The target is a DUF3861 domain-containing protein from Pseudomonadota: MTSHRSHRYRVRVTALGESEAEVSFEVEQHDDLLAIVQRVRDGSPYSSDDAGALAIGLKLFSGVMLAHRDDPLFADIRPAVRVLIGNLKSRVGANGGAP

The starting nanobody, numbered sequentially along its chain, is: QVQLVESGGGLVQPGGSLRLSCAASGIDLRYYNAGWYRQAPGKQRELVARSDLFDEITYADSVKGRFTISRDNDKSTVYLQMNSLKPEDTAVYYCNIESWFDLDPDAGGSWGQGTQVTVSS

Co-folded model of the target and the binder:
């Protein structure tokens, strides 16, 4: 079922190894983040881990950028991010569901 | 569930103006691409104007300089100001709202029911 309502997620990053230190935070998304991860996994040539990292990283970063449009941190990069997202959309659409 | 309601169409003489509105209640337009498409009888639906959430606006060549897309995020409404209308602008005009990052190649976003614009003397 497709919804345009907000989705809330908890993101946890746990160090692998002896320490197992962890950071976590909550995010609110206007898209189904888990479906996005699966679409990139299905439609990209990358490993499952790289596809997940790309999808989550790009989606979370873009959300912060859009919430802070006027922050000089994001000056001049918006066209590049738009191009990257467009390229990713095109790749996922061309490969739709390919193993 | 997003519901889109277009309004503002009608019959107008060549050279006239119309302003179309698309009410997209229940969504935050800051996170969506918005566009206007049109379809004349027997033709395929074609892009008229698109406003992405990064402030880039694209117009079909046939409407550049005559049409202006705009948004009012507080009212969750997208507008199409149409000036210097010509008979070839006659069509049903559709609003489209699309998540810029859902990556669903088949989704195409949400569409309104359409509003008729007729340019005739």
């Amino acid at each position: 079922m497709t919804s345009h309502r907000s989705h809330r997620y908890r993101v946890r990053v746990t160090a692998l190894g002896e320490s197992e230190a962890e950071v976590s935070f909550e995010v609110e998304q206007h898209d189904d983040l888990l479906a996005i991860v699966q679409r990139v996994r299905d439609g990209s040539p990358y490993s499952s881990d790289d596809a997940g990292a790309l999808a989550i990283g790009l989606k979370l970063f873009s959300g912060v950028m859009l919430a802070h449009r006027d922050d000089p941190l994001f000056a001049d990069i918006r066209p590049a991010v738009r191009v990257l997202i467009g390229n990713l959309k095109s790749r996922v659409g061309a490969n739709g569901g390919a193993p | 569930q997003v519901q889109l309601v277009e309004s503002g169409g009608g019959l107008v003489q060549p050279g006239g103006s119309l302003r179309l509105s698309c009410a997209a209640s229940g969504i935050d337009l800051r996170y969506y691409n918005a566009g206007w498409y049109r379809q004349a009888p027997g033709k395929q639906r074609e892009l008229v104007a698109r406003s992405d959430l990064f402030d880039e606006i694209t117009y079909a060549d046939s409407v550049k300089g005559r049409f202006t897309i705009s948004r009012d995020n507080d009212k969750s409404t997208v507008y199409l100001q149409m000036n210097s209308l010509k008979p070839e602008d006659t069509a049903v005009y559709y609003c489209n709202i699309e998540s810029w990052f859902d990556l669903d190649p088949d989704a195409g976003g949400s569409w309104g029911q359409g509003t008729q614009v007729t340019v005739s003397s």

All structures and binding outcomes described here are computed predictions, not measurements.

## Round 1: Position 98

What happens when p.Glu98Asp shortens an acidic side chain in the binder's CDR3 loop? Predicted affinity stays about the same. Neither residue makes steady contact with the target, so there is probably little to gain or lose here. The starting design remains the current lead.

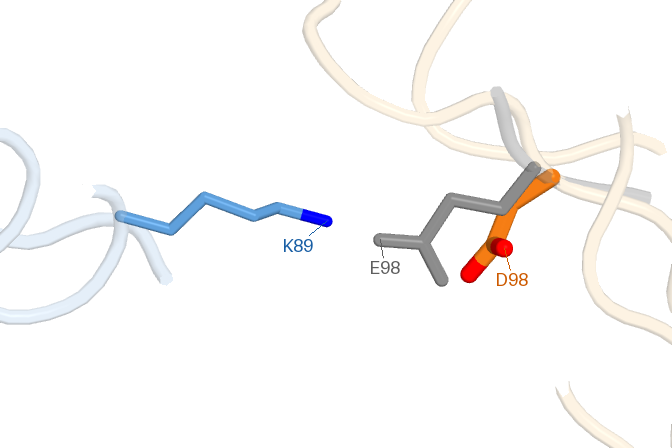
The p.Glu98Asp site near target Lys89, with the old side chain gray, the new one orange and target residues blue. Here and below, any dashes link polar atoms that lie close in one sampled model; the description keeps to bonds found in a majority of the models.

## Round 2: Position 53

What does trimming CDR2 with p.Leu53Ala do? It is expected to enhance affinity greatly, and this variant becomes the current lead. Alanine gives up leucine's contact with target Leu66 but keeps the backbone hydrogen bond to target Arg69. Among other shifts, binder Phe54 now reaches target Val81 and Ile85, suggesting that a smaller neighbor lets its ring settle against this hydrophobic patch.

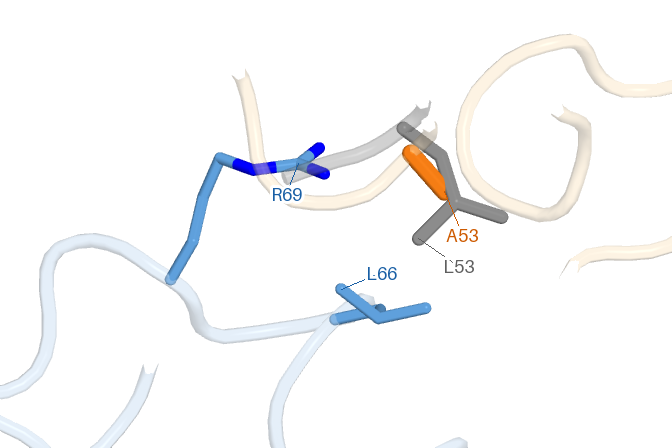
The p.Leu53Ala site beside target Leu66 and Arg69.

## Round 3: Positions 31 and 101

How does p.Tyr31Leu in CDR1 fare alongside p.Phe101Trp in CDR3? The pair is expected to reduce affinity and is set aside. Leucine retains target His30 and Leu66 but loses Gly63 and Ala67. Tryptophan adds contact with target Leu88 and a hydrogen bond to target Ser62, while binder Trp100 loses its own bond to that serine. Either thinner packing or competition between the rings could be responsible.

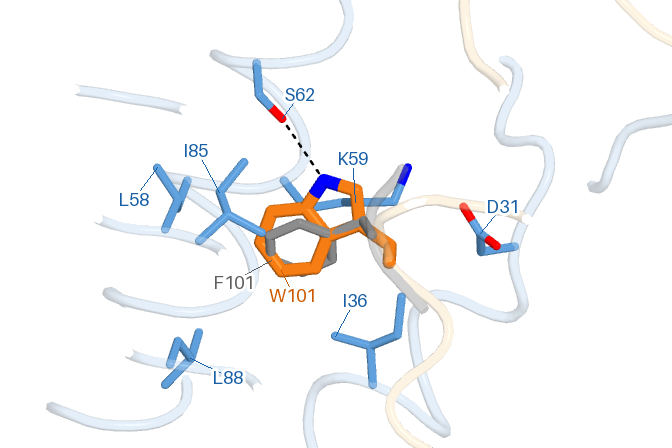
The p.Phe101Trp site among target Ile36, Leu58, Lys59, Ser62, Ile85 and Leu88.

## Round 4: Positions 31 and 102

Suppose p.Tyr31Phe removes a hydroxyl while p.Asp102Ala removes a CDR3 charge: what follows? Little change in affinity is expected, so the current lead stands. Phenylalanine still lies against target His30, Leu66 and Ala67, preserving most of tyrosine's packing. Position 102 loses its backbone hydrogen bond to target Lys89, with no evident cost in this combination.

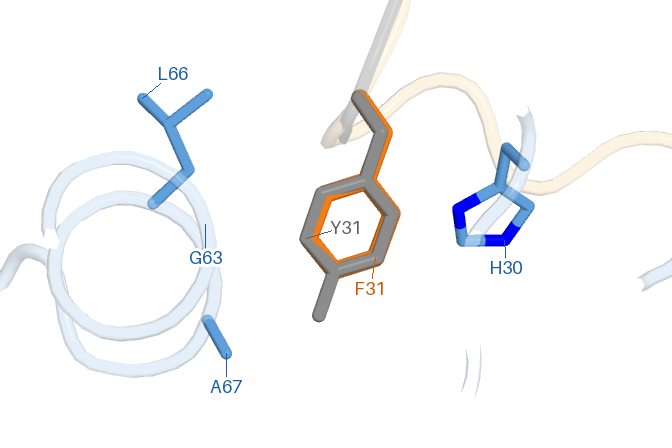
The p.Tyr31Phe site against target His30, Gly63, Leu66 and Ala67.

## Round 5: Position 106

Does it matter if p.Asp106Asn turns a CDR3 acid into an amide? Modelled affinity hardly moves, and the substitution is not kept. Neither side chain holds a lasting contact with the target, which probably makes this charge unimportant.

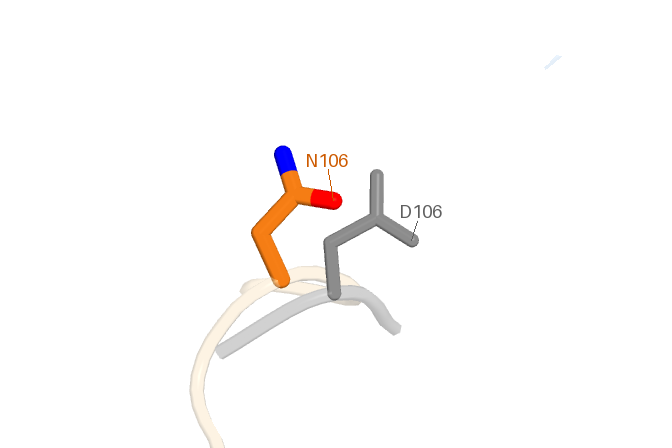
The p.Asp106Asn site, with no target residue close enough to draw.

## Round 6: Positions 55 and 99

What comes of lengthening a CDR2 acid with p.Asp55Glu and adding one to CDR3 with p.Ser99Asp? Together they are expected to reduce affinity, and both are dropped. Binder Glu55 forms salt bridges with target Arg69 and Arg78, where aspartate reaches only the first. Binder Asp99 pairs with target Lys59, but replaces serine's hydrogen bond to target Asp31 with a close approach of like charges. That repulsion, or binder Asp104 losing its bridge to target Arg39, may outweigh the gains.

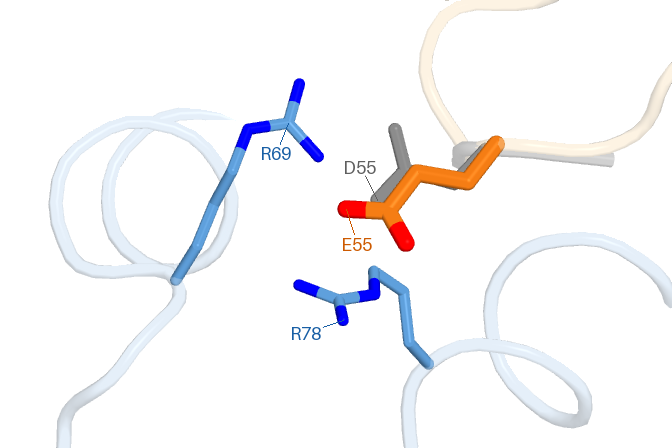
The p.Asp55Glu site with target Arg69 and Arg78.

## Round 7: Position 54

How does the binder respond when p.Phe54Lys exchanges a CDR2 ring for a positive charge? A large reduction in affinity is expected, so phenylalanine stays. The ring rests on target Met65, Leu66, Arg78, Val81, Arg82 and Ile85, a hydrophobic surface bordered by positive charges. Lysine plausibly suits neither feature, although the variant cannot be placed reliably enough to read its contacts.

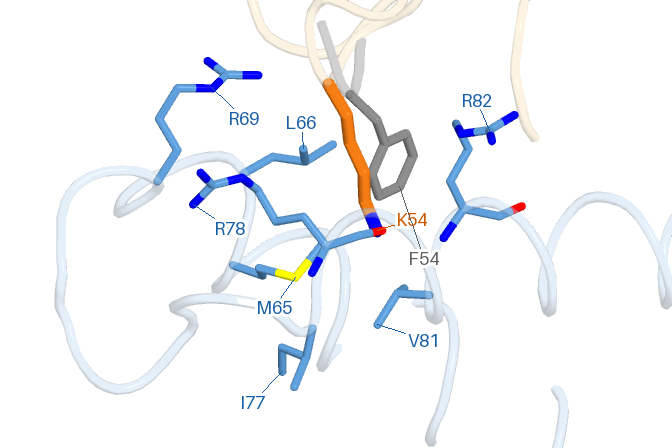
The p.Phe54Lys variant laid onto the earlier pose, near target Met65, Leu66, Arg78, Val81 and Arg82.

## Round 8: Positions 52 and 103

What about p.Asp52Ile in CDR2 with p.Leu103Pro in CDR3? This combination is expected to reduce affinity sharply and goes no further. Isoleucine touches target Arg82, as aspartate does, but cannot complement its charge. Proline contacts target Arg39, Lys89 and Val92, yet lacks leucine's backbone hydrogen bond to Arg39 and restricts the loop's shape. Either substitution could account for the loss.

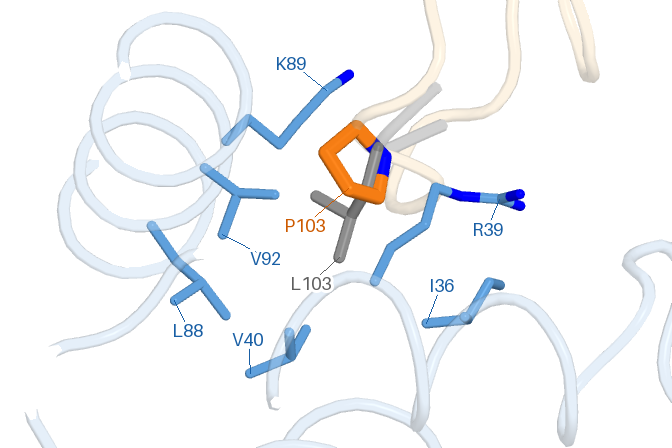
The p.Leu103Pro site near target Arg39, Lys89 and Val92.

## Round 9: Position 105

And if a proline leaves CDR3, through p.Pro105Ile? Affinity is predicted to hold steady, leaving the current lead in place. Proline rests against target Arg39, whereas isoleucine only grazes it, and binder Asp104 loses its salt bridge to that arginine. These contacts appear to contribute little.

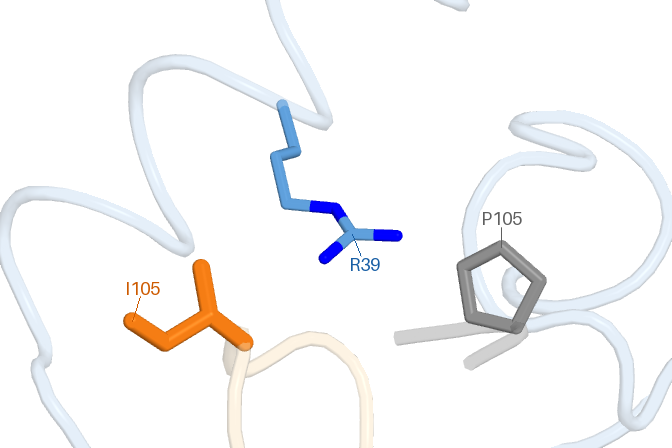
The p.Pro105Ile site by target Arg39, with the old binder laid onto the new pose.

## Round 10: Position 31

What is the effect of a small, branched side chain in CDR1, from p.Tyr31Val? It is expected to reduce affinity and is not retained. Tyrosine covers target His30, Gly63, Leu66 and Ala67, while valine merely brushes the last three. Hydrophobic character alone seems insufficient without the reach of a ring.

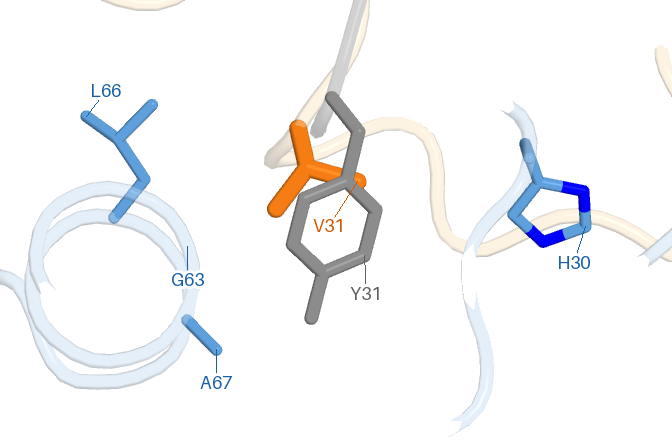
The p.Tyr31Val site facing target His30, Gly63, Leu66 and Ala67.

## Round 11: Positions 102 and 104

What if p.Asp102Ser and p.Asp104Gly remove two CDR3 acids at once? Expected affinity is essentially unchanged, and neither is carried forward. Position 102 loses its backbone hydrogen bond to target Lys89, and position 104 its salt bridge to target Arg39. These may be dispensable, or offset by gains nearby, including a backbone hydrogen bond from binder Trp100 to target Lys89.

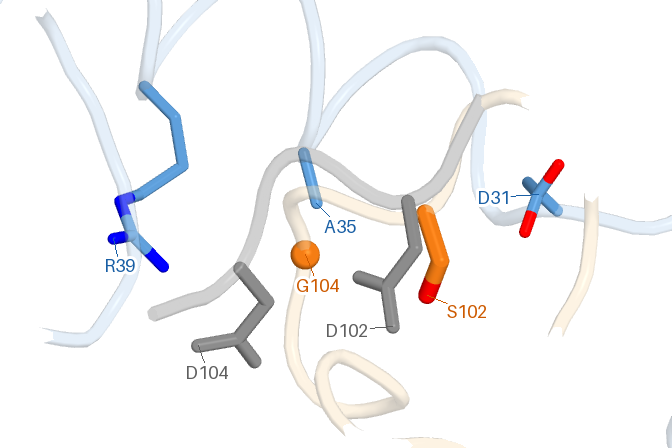
The p.Asp102Ser and p.Asp104Gly sites near target Asp31, Ala35 and Arg39, with the old binder laid onto the new pose.

## Round 12: Positions 54 and 101

How do polar replacements for two rings, p.Phe54Gln and p.Phe101Arg, perform? They are expected to reduce affinity severely, and both phenylalanines stay. Binder Phe54 normally covers the patch around target Met65 and Val81, while binder Phe101 meets target Ile36, Leu58, Lys59 and Ile85. Burying polar groups there is probably costly, but the variant has no dependable modelled position and the two effects cannot be separated.

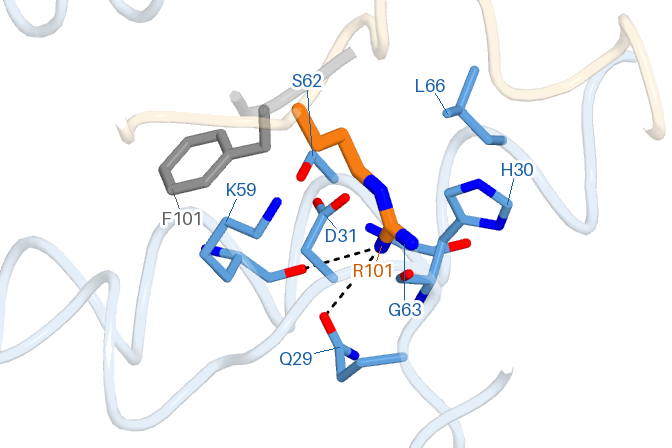
The p.Phe101Arg site with target Asp31, Lys59, Ser62 and Leu66.

## Round 13: Positions 103 and 104

Where do p.Leu103Tyr and p.Asp104Gln take the design? Toward reduced affinity, according to the prediction, so neither is adopted. Tyrosine keeps leucine's contact with target Lys89 but not its backbone hydrogen bond to target Arg39, and glutamine also lets go of that arginine. Since the salt bridge disappears harmlessly in rounds 9 and 11, the wider release of Arg39 or tyrosine's bulk is a likelier cause.

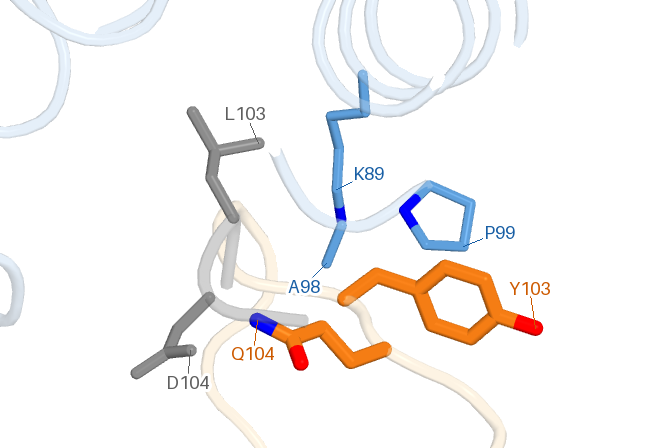
The p.Leu103Tyr and p.Asp104Gln sites near target Lys89, Ala98 and Pro99, with the old binder laid onto the new pose.

## Round 14: Positions 31 and 100

What results from two aromatic exchanges, p.Tyr31Phe in CDR1 and p.Trp100Tyr in CDR3? The pair is expected to enhance affinity, and both enter the current lead. Phenylalanine preserves the packing at position 31. Like tryptophan, binder Tyr100 contacts target Leu66 and hydrogen bonds to Ser62, but it also bonds to the target backbone at Lys59 and Gly63, touches Ile85 and links its own backbone to Lys89. This network is a plausible source of the gain, though neither substitution is tested alone.

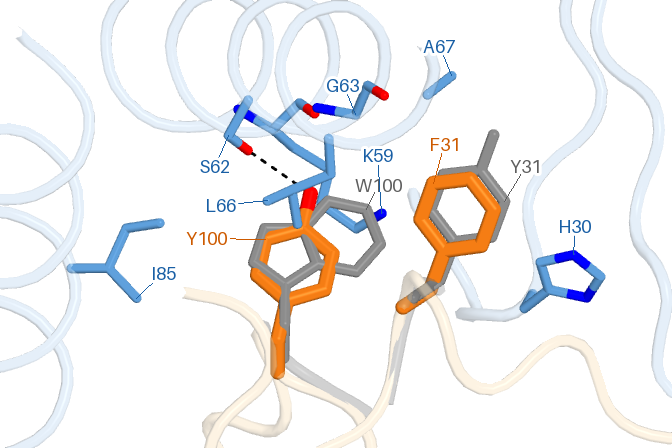
The p.Trp100Tyr and p.Tyr31Phe sites with target His30, Lys59, Ser62, Gly63, Leu66 and Ile85.

## Round 15: Position 100

What does an aliphatic side chain do there, with p.Tyr100Leu? Predicted affinity falls steeply, so tyrosine remains. Leucine keeps the contact with target Ile85 and the backbone bond to Lys89, but loses the packing on target Ser62 and Leu66 and the hydrogen bonds to Lys59, Ser62 and Gly63. The site apparently rewards a ring that carries a hydrogen bond donor.

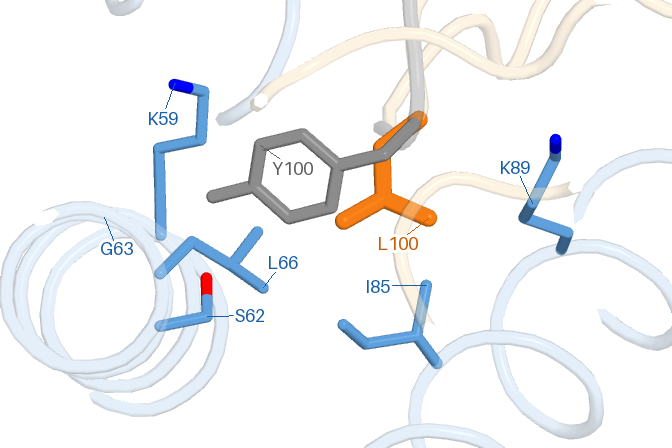
The p.Tyr100Leu site among target Lys59, Ser62, Gly63, Leu66, Ile85 and Lys89.

## Round 16: Position 105

How does p.Pro105Ile behave in the updated lead? No appreciable shift in affinity is expected, and proline is retained. Isoleucine sits against target Gly93, which proline only skims, while binder Leu103 and Asp104 lose packing against target Arg39. The position looks tolerant in both backgrounds.

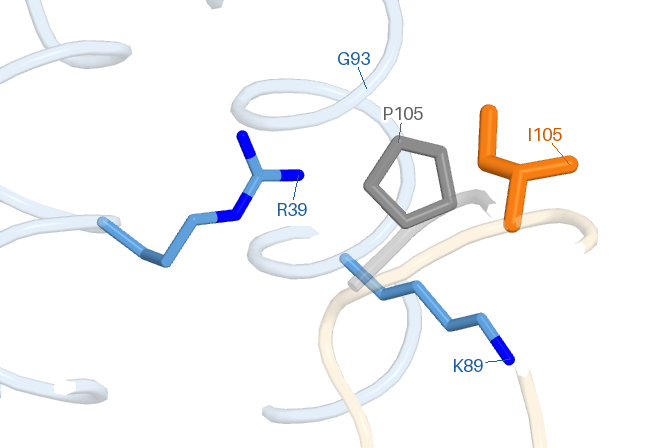
The p.Pro105Ile site near target Arg39, Lys89 and Gly93.

## Round 17: Positions 100 and 102

What happens when p.Tyr100Phe accompanies p.Asp102Ala? The two are expected to reduce affinity, and the current lead holds. Phenylalanine still fits against target Ser62, Leu66 and Ile85 but cannot make tyrosine's side-chain hydrogen bonds. Position 102 only brushes target Lys89 either way. Because p.Asp102Ala also appears in the neutral round 4, the missing hydroxyl is the likelier explanation.

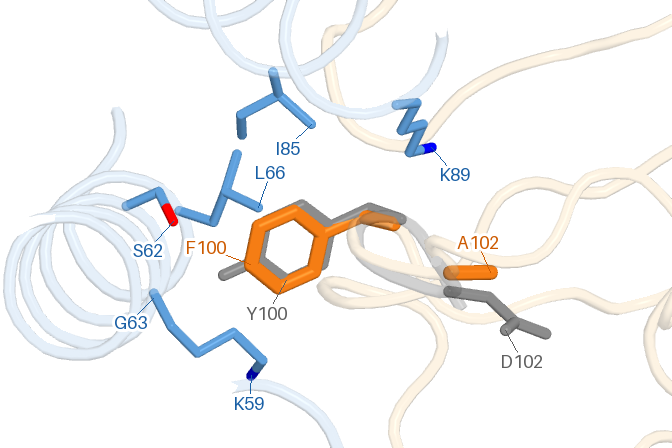
The p.Tyr100Phe and p.Asp102Ala sites with target Lys59, Ser62, Gly63 and Lys89.

## Round 18: Position 54

What does a larger CDR2 ring, from p.Phe54Trp, bring? Computed affinity is comparable, so phenylalanine keeps its place. Tryptophan covers much the same target patch, including Met65, Leu66, Arg82 and Ile85, adds Val81 and trades packing on Arg78 for a backbone hydrogen bond. Either aromatic seems able to serve this surface.

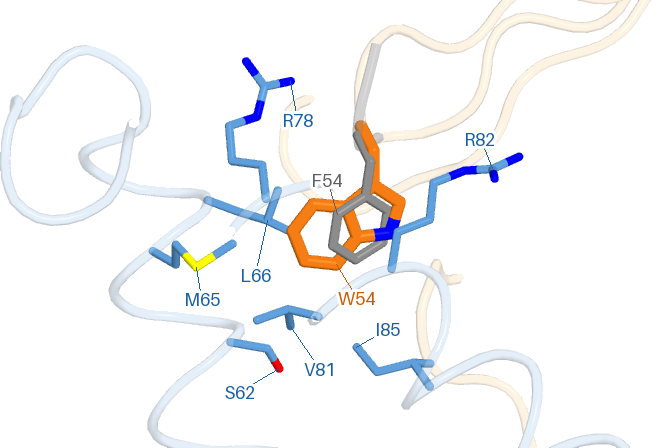
The p.Phe54Trp site against target Met65, Leu66, Arg78, Val81, Arg82 and Ile85.

## Round 19: Positions 28 and 31

How does CDR1 take p.Asp28Glu together with p.Phe31Ser? Reduced affinity is expected, and neither is kept. Position 28 gives up only a glancing contact with target His30. Serine loses all the ring's packing on target His30, Gly63, Leu66 and Ala67, and binder Arg30 releases target Ala67 too. Loss of the ring probably matters more, consistent with round 10.

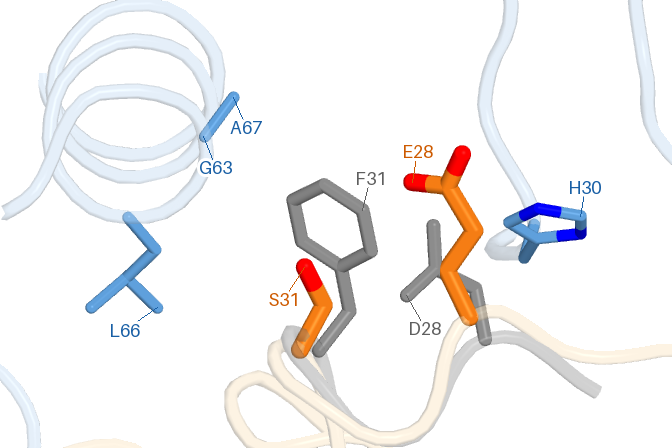
The p.Phe31Ser and p.Asp28Glu sites near target His30, Gly63, Leu66 and Ala67.

## What the target asks of a binder

The best design overall carries p.Tyr31Phe, p.Leu53Ala and p.Trp100Tyr, which together are expected to enhance affinity greatly over the start. Its interface is predicted with moderate confidence, and its sequence is: QVQLVESGGGLVQPGGSLRLSCAASGIDLRFYNAGWYRQAPGKQRELVARSDAFDEITYADSVKGRFTISRDNDKSTVYLQMNSLKPEDTAVYYCNIESYFDLDPDAGGSWGQGTQVTVSS

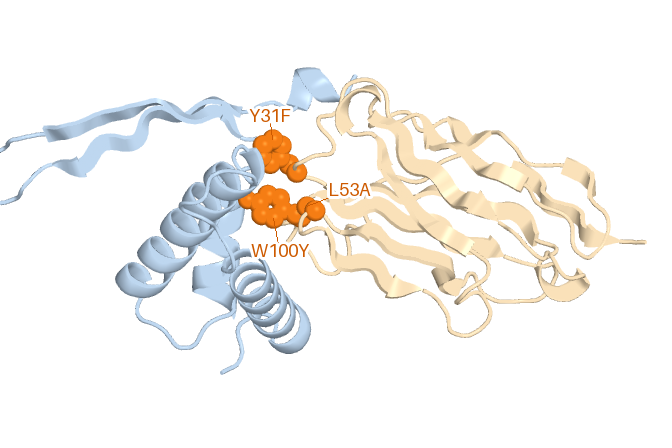
The final complex, with the target pale blue, the binder pale orange and the side chains that differ from the start as orange spheres.

The predictions favor an aromatic core laid against the target's helices. Binder position 31 does best with phenylalanine or tyrosine over target His30, Leu66 and Ala67. Position 54 takes phenylalanine or tryptophan on the patch around target Met65 and Ile85, with a small alanine beside it at 53. Position 100 favors tyrosine, whose hydroxyl can reach target Ser62 and the nearby backbone. Phenylalanine at 101 suits target Ile36, Leu58 and Ile85, though its replacements are tested only in pairs.

Around that core, paired substitutions tentatively favor keeping binder Asp52 near target Arg82, Ser99 by target Asp31 and Leu103 against target Arg39 and Lys89. Binder positions 98, 102, 104, 105 and 106 appear more forgiving. The predictions argue against an acid beside target Asp31 and, most clearly, against replacing the core rings with aliphatic, polar or charged side chains.